The target was an acylphosphatase from Lentisphaerota.

Target sequence: MKIQYEAYLVKITGRVTGVGFRYCTRDFVGQFSEVRGYVRNVASGEVEVLLQGKKEHLDVILAWLAHGPSYARVDEIKINIIPLSDELGYFKIK

Starting nanobody sequence: QVQLQESGGGLVQPGGSLRLSCAASGTGVNLDRVGWYRQAPGKERELVASIAGGIIFMYAESVEGRFTISRDNVKNTLYLQMNSLKPEDTAMYYCRDNDTGSWGQGTQVTVSS

Here is the predicted structure of the unmutated complex.
Amino acid sequence: MKIQYEAYLVKITGRVTGVGFRYCTRDFVGQFSEVRGYVRNVASGEVEVLLQGKKEHLDVILAWLAHGPSYARVDEIKINIIPLSDELGYFKIK
Amino acid sequence: QVQLQESGGGLVQPGGSLRLSCAASGTGVNLDRVGWYRQAPGKERELVASIAGGIIFMYAESVEGRFTISRDNVKNTLYLQMNSLKPEDTAMYYCRDNDTGSWGQGTQVTVSS
Repeated sequence: MKIQYEAYLVKITGRVTGVGFRYCTRDFVGQFSEVRGYVRNVASGEVEVLLQGKKEHLDVILAWLAHGPSYARVDEIKINIIPLSDELGYFKIK
Repeated sequence: QVQLQESGGGLVQPGGSLRLSCAASGTGVNLDRVGWYRQAPGKERELVASIAGGIIFMYAESVEGRFTISRDNVKNTLYLQMNSLKPEDTAMYYCRDNDTGSWGQGTQVTVSS
């Protein structure tokens, strides 16, 4: 089985601020102990998520992010593939 | 079976822009899992930009902030808006249906002063 590690800078737009999005994201991503990065609000209606880990885990996280918590409305997800970094800590809210 | 036809390539100066089109036809056309790829001489094909799940848009690091993938489901056409072009963007550009693995024939983009 070939294991791929990737890093994504993820921008999420919609009704995603003020709805518990960051807390729920940390909780969901926390199920994958090896995933590094963060979630933060960038602007009203815009959340940034940095994800680094096994591609199979990131795929599950992205599928969840497309729906988000029940009070959120996710309109668009933009992903930029970025280089892997040795300096990322455990997933956290910033 | 989906058939794909790219167009819009050409010769452009550094800093210029091009808009590539990929017309999709055939049974079961679905632009929710599609992408643009490119191949420079002597290199492997690489992802440039893709759409997954209808709302997830992925971009290669090398094109961040310069290229935008989009689609028109009425015209069954996939687009790639390419701004701030650099010589390293020179390549044959292909669209791909990621469900079937079908490729278009490609359109050449050449960025040269």

All structures and binding effects described here were computed, not measured.

The first variant was Ile56Leu + Phe57Leu + Tyr59Thr, in the nanobody's CDR2 (numbered sequentially along the chain). Ile56 had touched target Ile77 and Ile79, Phe57 target Glu76, and Tyr59 target Lys78. The backbones of Phe57 and Tyr59 also hydrogen-bonded along the target strand carrying Ile77, Ile79 and Ile81. Predicted binding was much weaker. No reliable pose emerged, perhaps because losing both aromatic rings undermined this strand pairing.

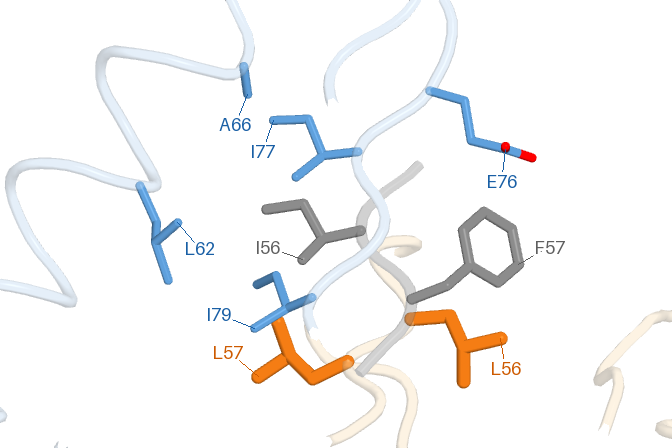
Ile56Leu and Phe57Leu overlaid on the earlier pose near target Glu76, Ile77 and Ile79, with old side chains gray, new ones orange and target residues blue. Each close-up shows one of several predicted models, with close polar atoms joined by dashes; the discussion ignores those that don't recur across predictions.

Ile55Ser + Ile56Met + Tyr59Phe revisited two of those positions and changed Ile55, which had touched target Ala66 and made a backbone hydrogen bond to target Ile77. The calculation strongly disfavored it and could not place the binder with confidence. Serine may have offered too little hydrophobic surface at position 55.

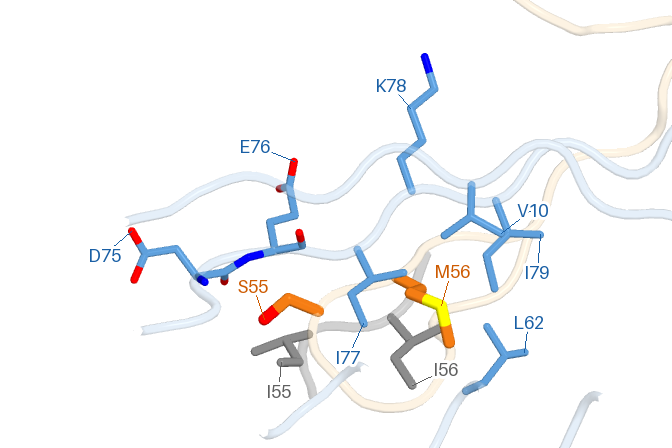
Ile55Ser and Ile56Met overlaid on the earlier pose near target Leu62, Ile77 and Ile79.

Ile56Met + Phe57Ser + Asn98Asp altered the side chains against target Glu76, Ile77 and Ile79, plus a CDR3 residue without lasting contact. Predicted binding was stronger, and this became the best design so far. Met56 kept both isoleucine contacts and reached Leu62 on a target helix, plausibly because methionine is longer and more flexible. Ser57 gave up target Glu76 but kept the backbone bonds, Ile55 gained target Asp75, and Asp98 stayed unengaged. No single mutation could be credited.

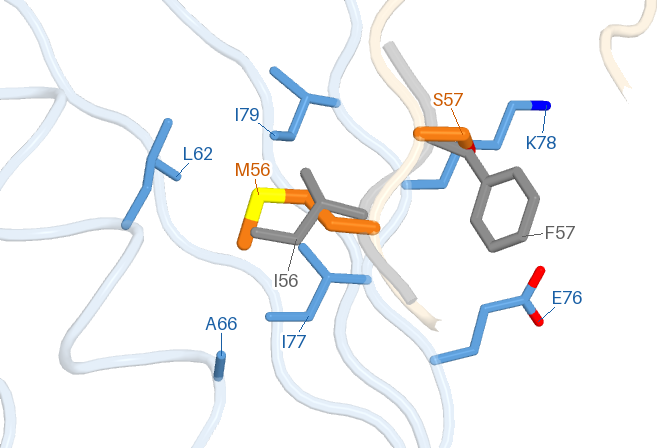
Ile56Met and Phe57Ser beside target Leu62, Glu76, Ile77 and Ile79.

Met56Phe + Ser57Lys + Met58Ile replaced both new CDR2 residues and Met58, which had rested on target Tyr8, Ile79 and Ile81. It was expected to hurt badly. Without a dependable pose, one could only suspect that rigid or branched side chains fitted these hydrophobic patches less well than methionine.

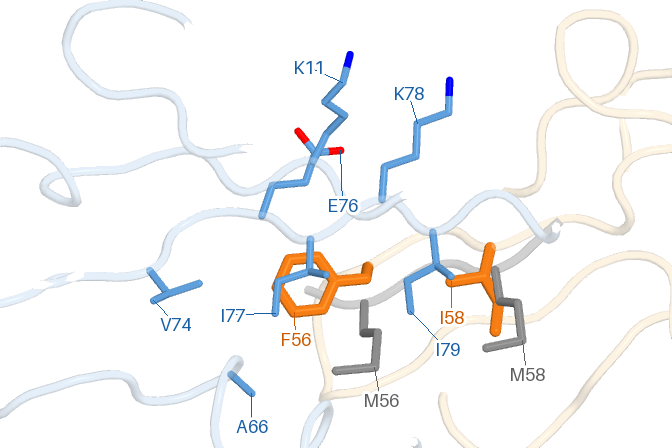
Met56Phe and Met58Ile overlaid on the earlier pose near target Ala66, Ile77 and Ile79.

Ser57Glu + Met58Ile + Tyr59Ala changed the stretch that paired with the target strand and covered target Tyr8 and Lys78. Predicted binding was far weaker. The binder's placement became uncertain, possibly because the shorter side chains at 58 and 59 buried less surface.

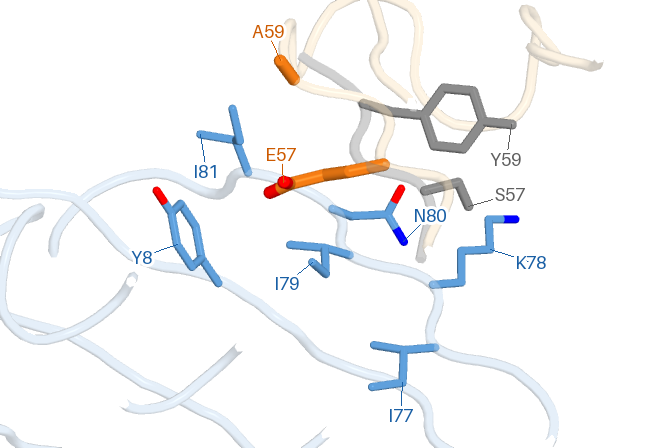
Ser57Glu and Tyr59Ala overlaid on the earlier pose along target Ile77 to Ile81.

Ile55Leu + Met56Phe + Ser57Ile replaced the residues touching target Ala66, Asp75 and Leu62, along with the backbone-bonded serine. It was predicted to be very harmful and gave no trustworthy complex. All three replacements were hydrophobic, suggesting that shape mattered as well as greasiness.

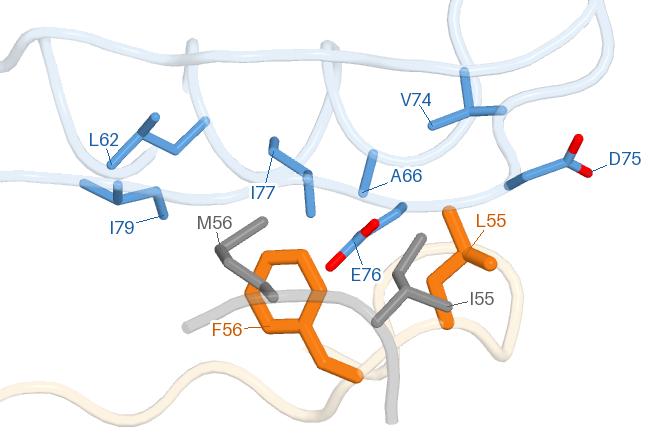
Ile55Leu and Met56Phe beside target Leu62, Ala66 and Ile77.

Ile55Pro + Met56Glu + Ser57Asn changed the same trio, which lay along target Ile77 and Ile79. The calculation heavily disfavored it, leaving the pose unresolved. Proline lacks the backbone NH used in strand pairing, and glutamate would bring charge to a hydrophobic patch, so either could have contributed.

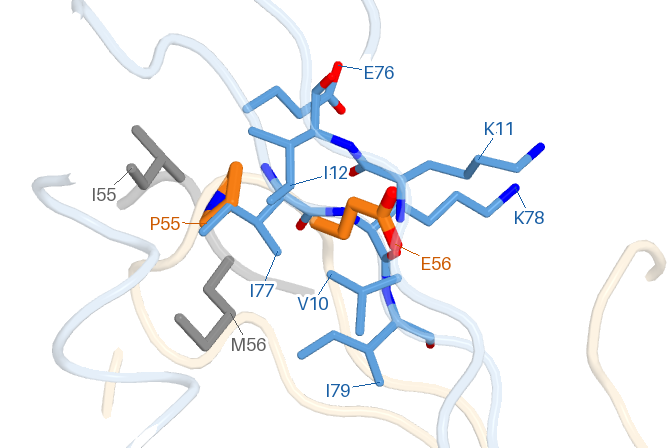
Ile55Pro and Met56Glu overlaid on the earlier pose along target Glu76 to Ile79.

Tyr59Leu changed only the residue lying against target Lys78 and bonded to target Ile79 and Ile81. Predicted binding was much weaker, with no convincing pose. A flat ring probably suited the lysine's hydrocarbon stem better than a forked leucine did.

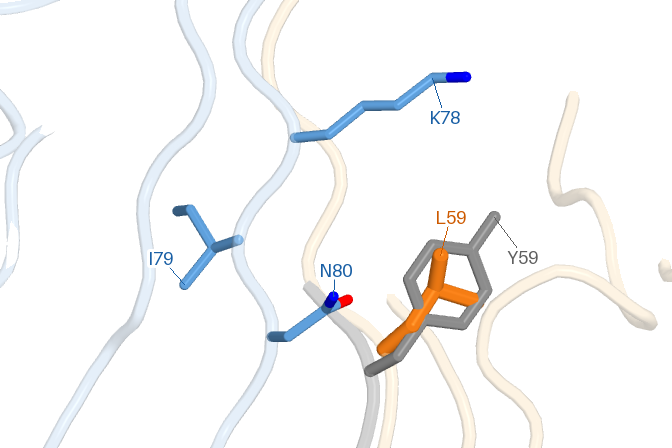
Tyr59Leu beside target Lys78, Ile79 and Asn80.

In Ile55Tyr + Ser57Asn + Tyr59Leu, the outer two positions had touched target Ala66, Asp75 and Lys78, while the serine supplied backbone bonds. The combination was expected to hurt greatly. No clear interface formed, and Tyr59Leu alone might have accounted for that.

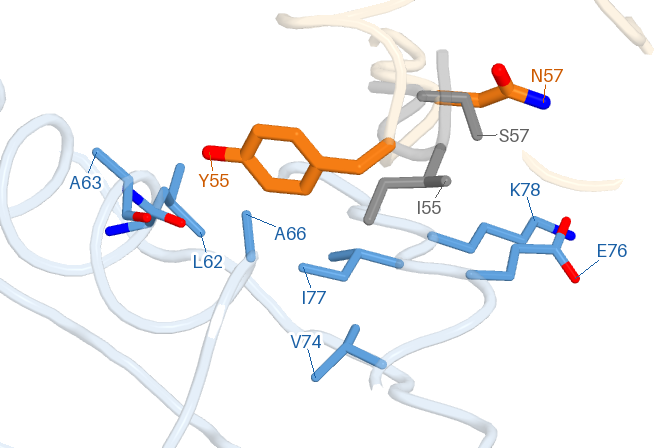
Ile55Tyr and Ser57Asn overlaid on the earlier pose near target Ala66, Glu76 and Ile77.

Ile55Arg + Ser57Arg + Tyr59Lys put positive charges at the same positions, which lined the target strand from Asp75 to Ile81. This was strongly disfavored by the calculation, and no reliable contacts could be read. Lost packing and repulsion from target Lys78 may have outweighed any attraction to the strand's acidic residues.

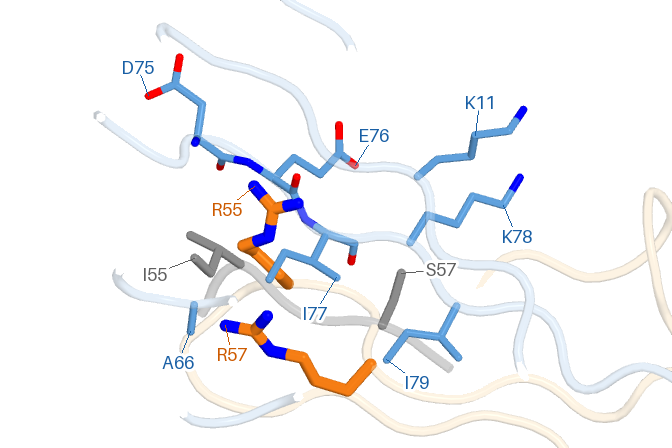
Ile55Arg and Ser57Arg overlaid on the earlier pose near target Asp75, Glu76 and Lys78.

Asn30Ser changed a CDR1 residue that had no persistent contact with the target. It was predicted to be helpful and joined the best design so far. Ser30 made no steady contact either, so the interface did not explain the gain.

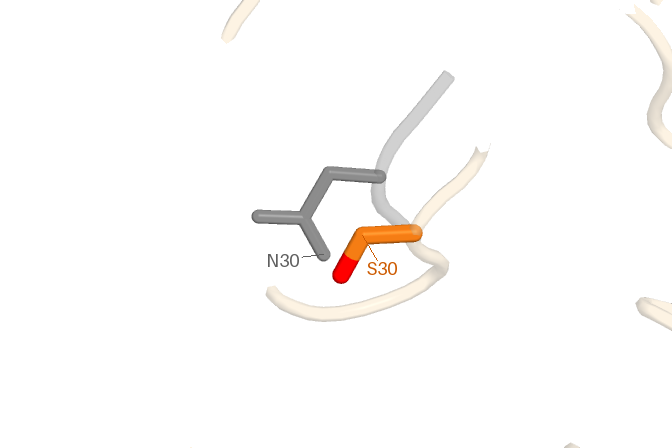
Asn30Ser, with no target residue close enough to draw.

Ser57Gln lengthened a residue that had engaged target Ile77 and Ile79 only through its backbone. Predicted binding was weaker. Gln57 kept those bonds and added no packing, leaving the cause unclear from the contacts.

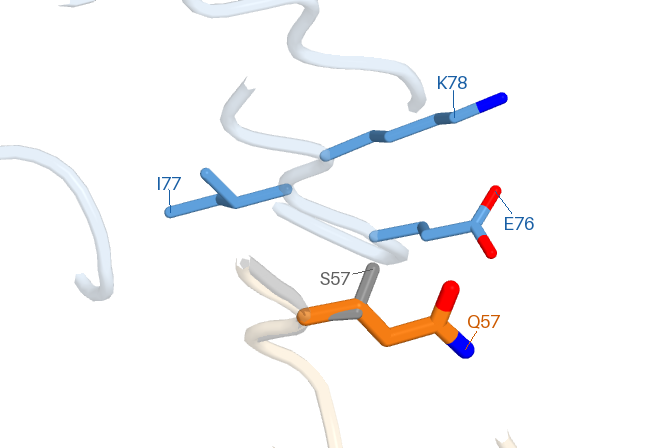
Ser57Gln beside target Glu76, Ile77 and Lys78.

Met56Gly + Met58Phe + Tyr59Glu exchanged side chains whose target partners included Leu62, Tyr8 and Lys78, respectively. It was predicted to be highly harmful. The binder found no settled position, plausibly because glycine removed a hydrophobic anchor and loosened the backbone while the ring at 59 was also lost.

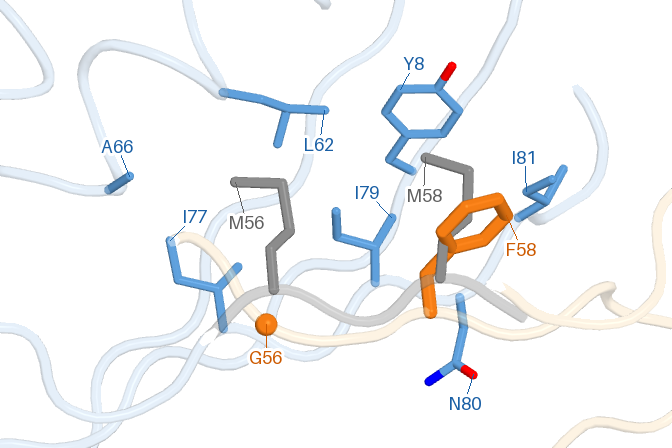
Met56Gly and Met58Phe overlaid on the earlier pose near target Tyr8, Leu62 and Ile79.

Asp32Asn + Gly54Arg + Tyr59Phe altered two residues without steady contacts and the ring on target Lys78. The calculation favored it, and all three mutations were carried forward. Phe59 kept the packing and backbone bonds, suggesting that the hydroxyl was dispensable, and Ile55 gained target Val74. Neither Asn32 nor Arg54 engaged the target, and the source of the benefit was not isolated.

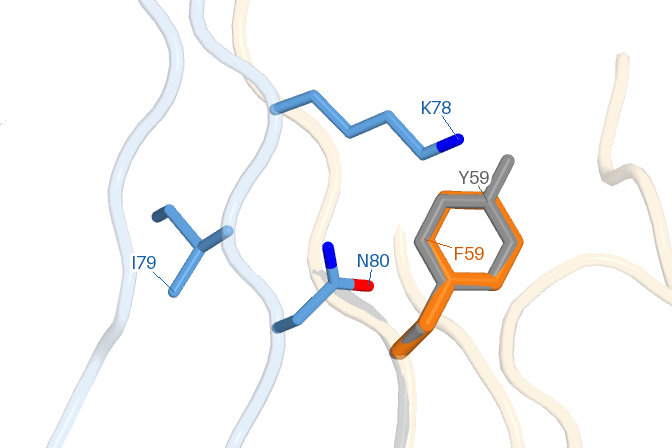
Tyr59Phe beside target Lys78, Ile79 and Asn80.

Arg54Lys + Ser57Thr + Met58Ile changed the unengaged arginine, the backbone-bonded serine and the methionine spanning target Tyr8, Ile79 and Ile81. Predicted binding was far weaker. Lys54 stayed unengaged and Thr57 kept the backbone bonds, while Ile58 held both target isoleucines but lost target Tyr8. Its shorter reach was a plausible cause, though the other mutations could have contributed.

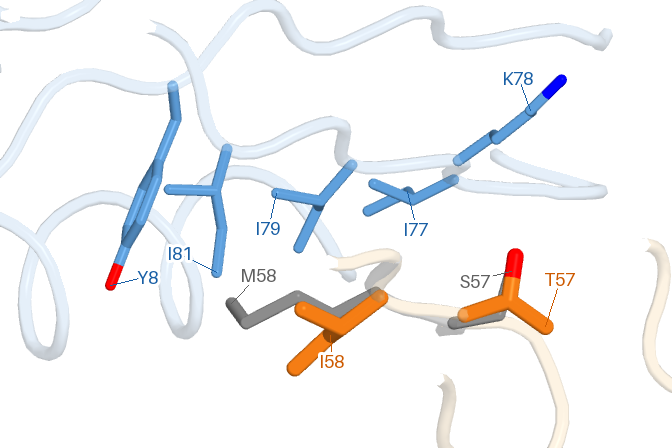
Ser57Thr and Met58Ile beside target Tyr8, Ile79 and Ile81.

Ile55Pro + Met56Pro + Ser57Thr replaced the segment that bridged target Leu62 and Ala66 to the target strand. It was expected to hurt severely and yielded no credible pose. Consecutive prolines probably distorted the extended backbone needed for pairing.

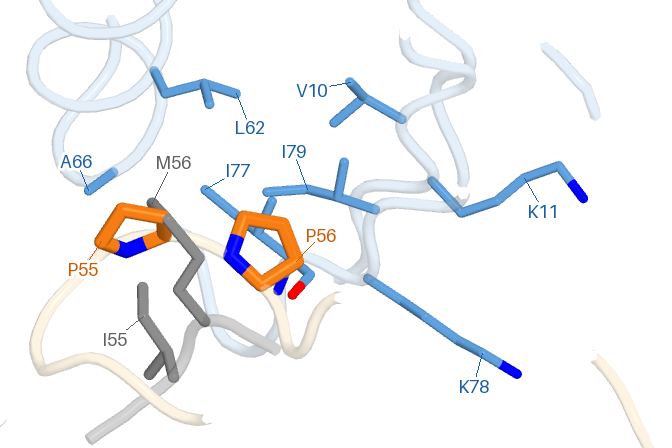
Ile55Pro and Met56Pro overlaid on the earlier pose near target Leu62, Ala66 and Ile77.

Phe59Ser put a small polar side chain where the ring had met target Lys78. The calculation disfavored it. Ser59 retained the backbone bonds to target Ile79 and Ile81 but lost the lysine contact, suggesting that the ring's packing mattered in its own right.

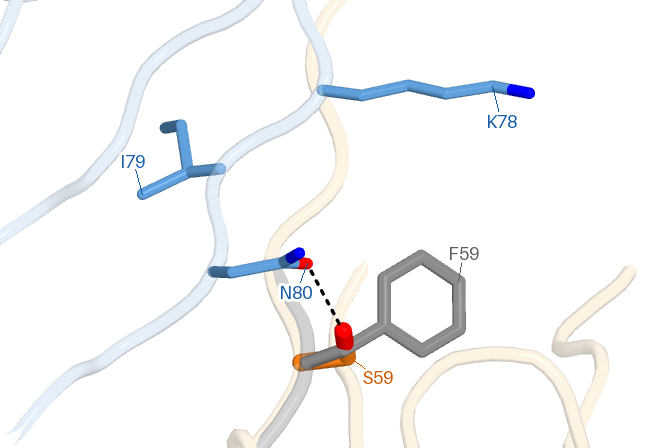
Phe59Ser beside target Lys78, Ile79 and Asn80.

The best design overall carried Asn30Ser + Asp32Asn + Gly54Arg + Ile56Met + Phe57Ser + Tyr59Phe + Asn98Asp. Its predicted binding was much stronger than that of the starting nanobody, and its interface was modelled with confidence.

Final sequence: QVQLQESGGGLVQPGGSLRLSCAASGTGVSLNRVGWYRQAPGKERELVASIAGRIMSMFAESVEGRFTISRDNVKNTLYLQMNSLKPEDTAMYYCRDDDTGSWGQGTQVTVSS

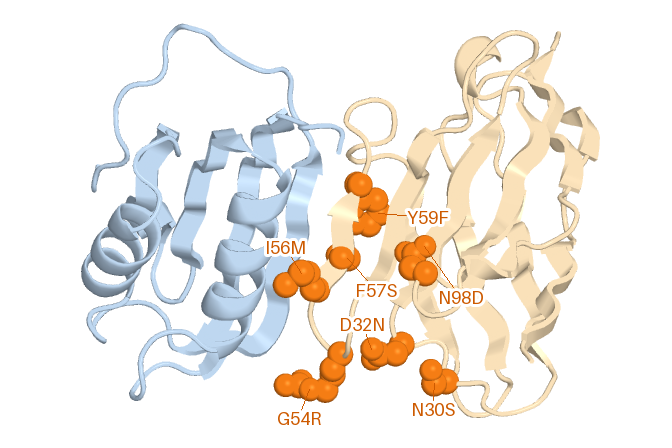
The final complex, with the target pale blue, the binder pale orange and side chains that differ from the start as orange spheres.

For this target, the predictions favored a binder whose residues 55 to 59 formed a strand, hydrogen-bonded backbone to backbone with target Ile77, Ile79 and Ile81. Hydrophobic side chains surrounded that pairing. Ile55 met target Ala66, Val74, Asp75 and Ile77, while long, flexible methionines at 56 and 58 covered the target isoleucines and reached target Leu62 and Tyr8, respectively. Binder framework residues Glu61 and Glu64 touched target Pro83 and Asn80 but were never varied.

The clearest preferences at the interface came from single mutations: an aromatic ring at 59 against target Lys78, rather than leucine or serine, and a small serine rather than glutamine at 57. With less certainty, because the mutations came in groups, the predictions favored keeping Ile55 and both methionines, and avoiding proline, glycine or charged residues within this strand, phenylalanine at 56 and isoleucine at 58.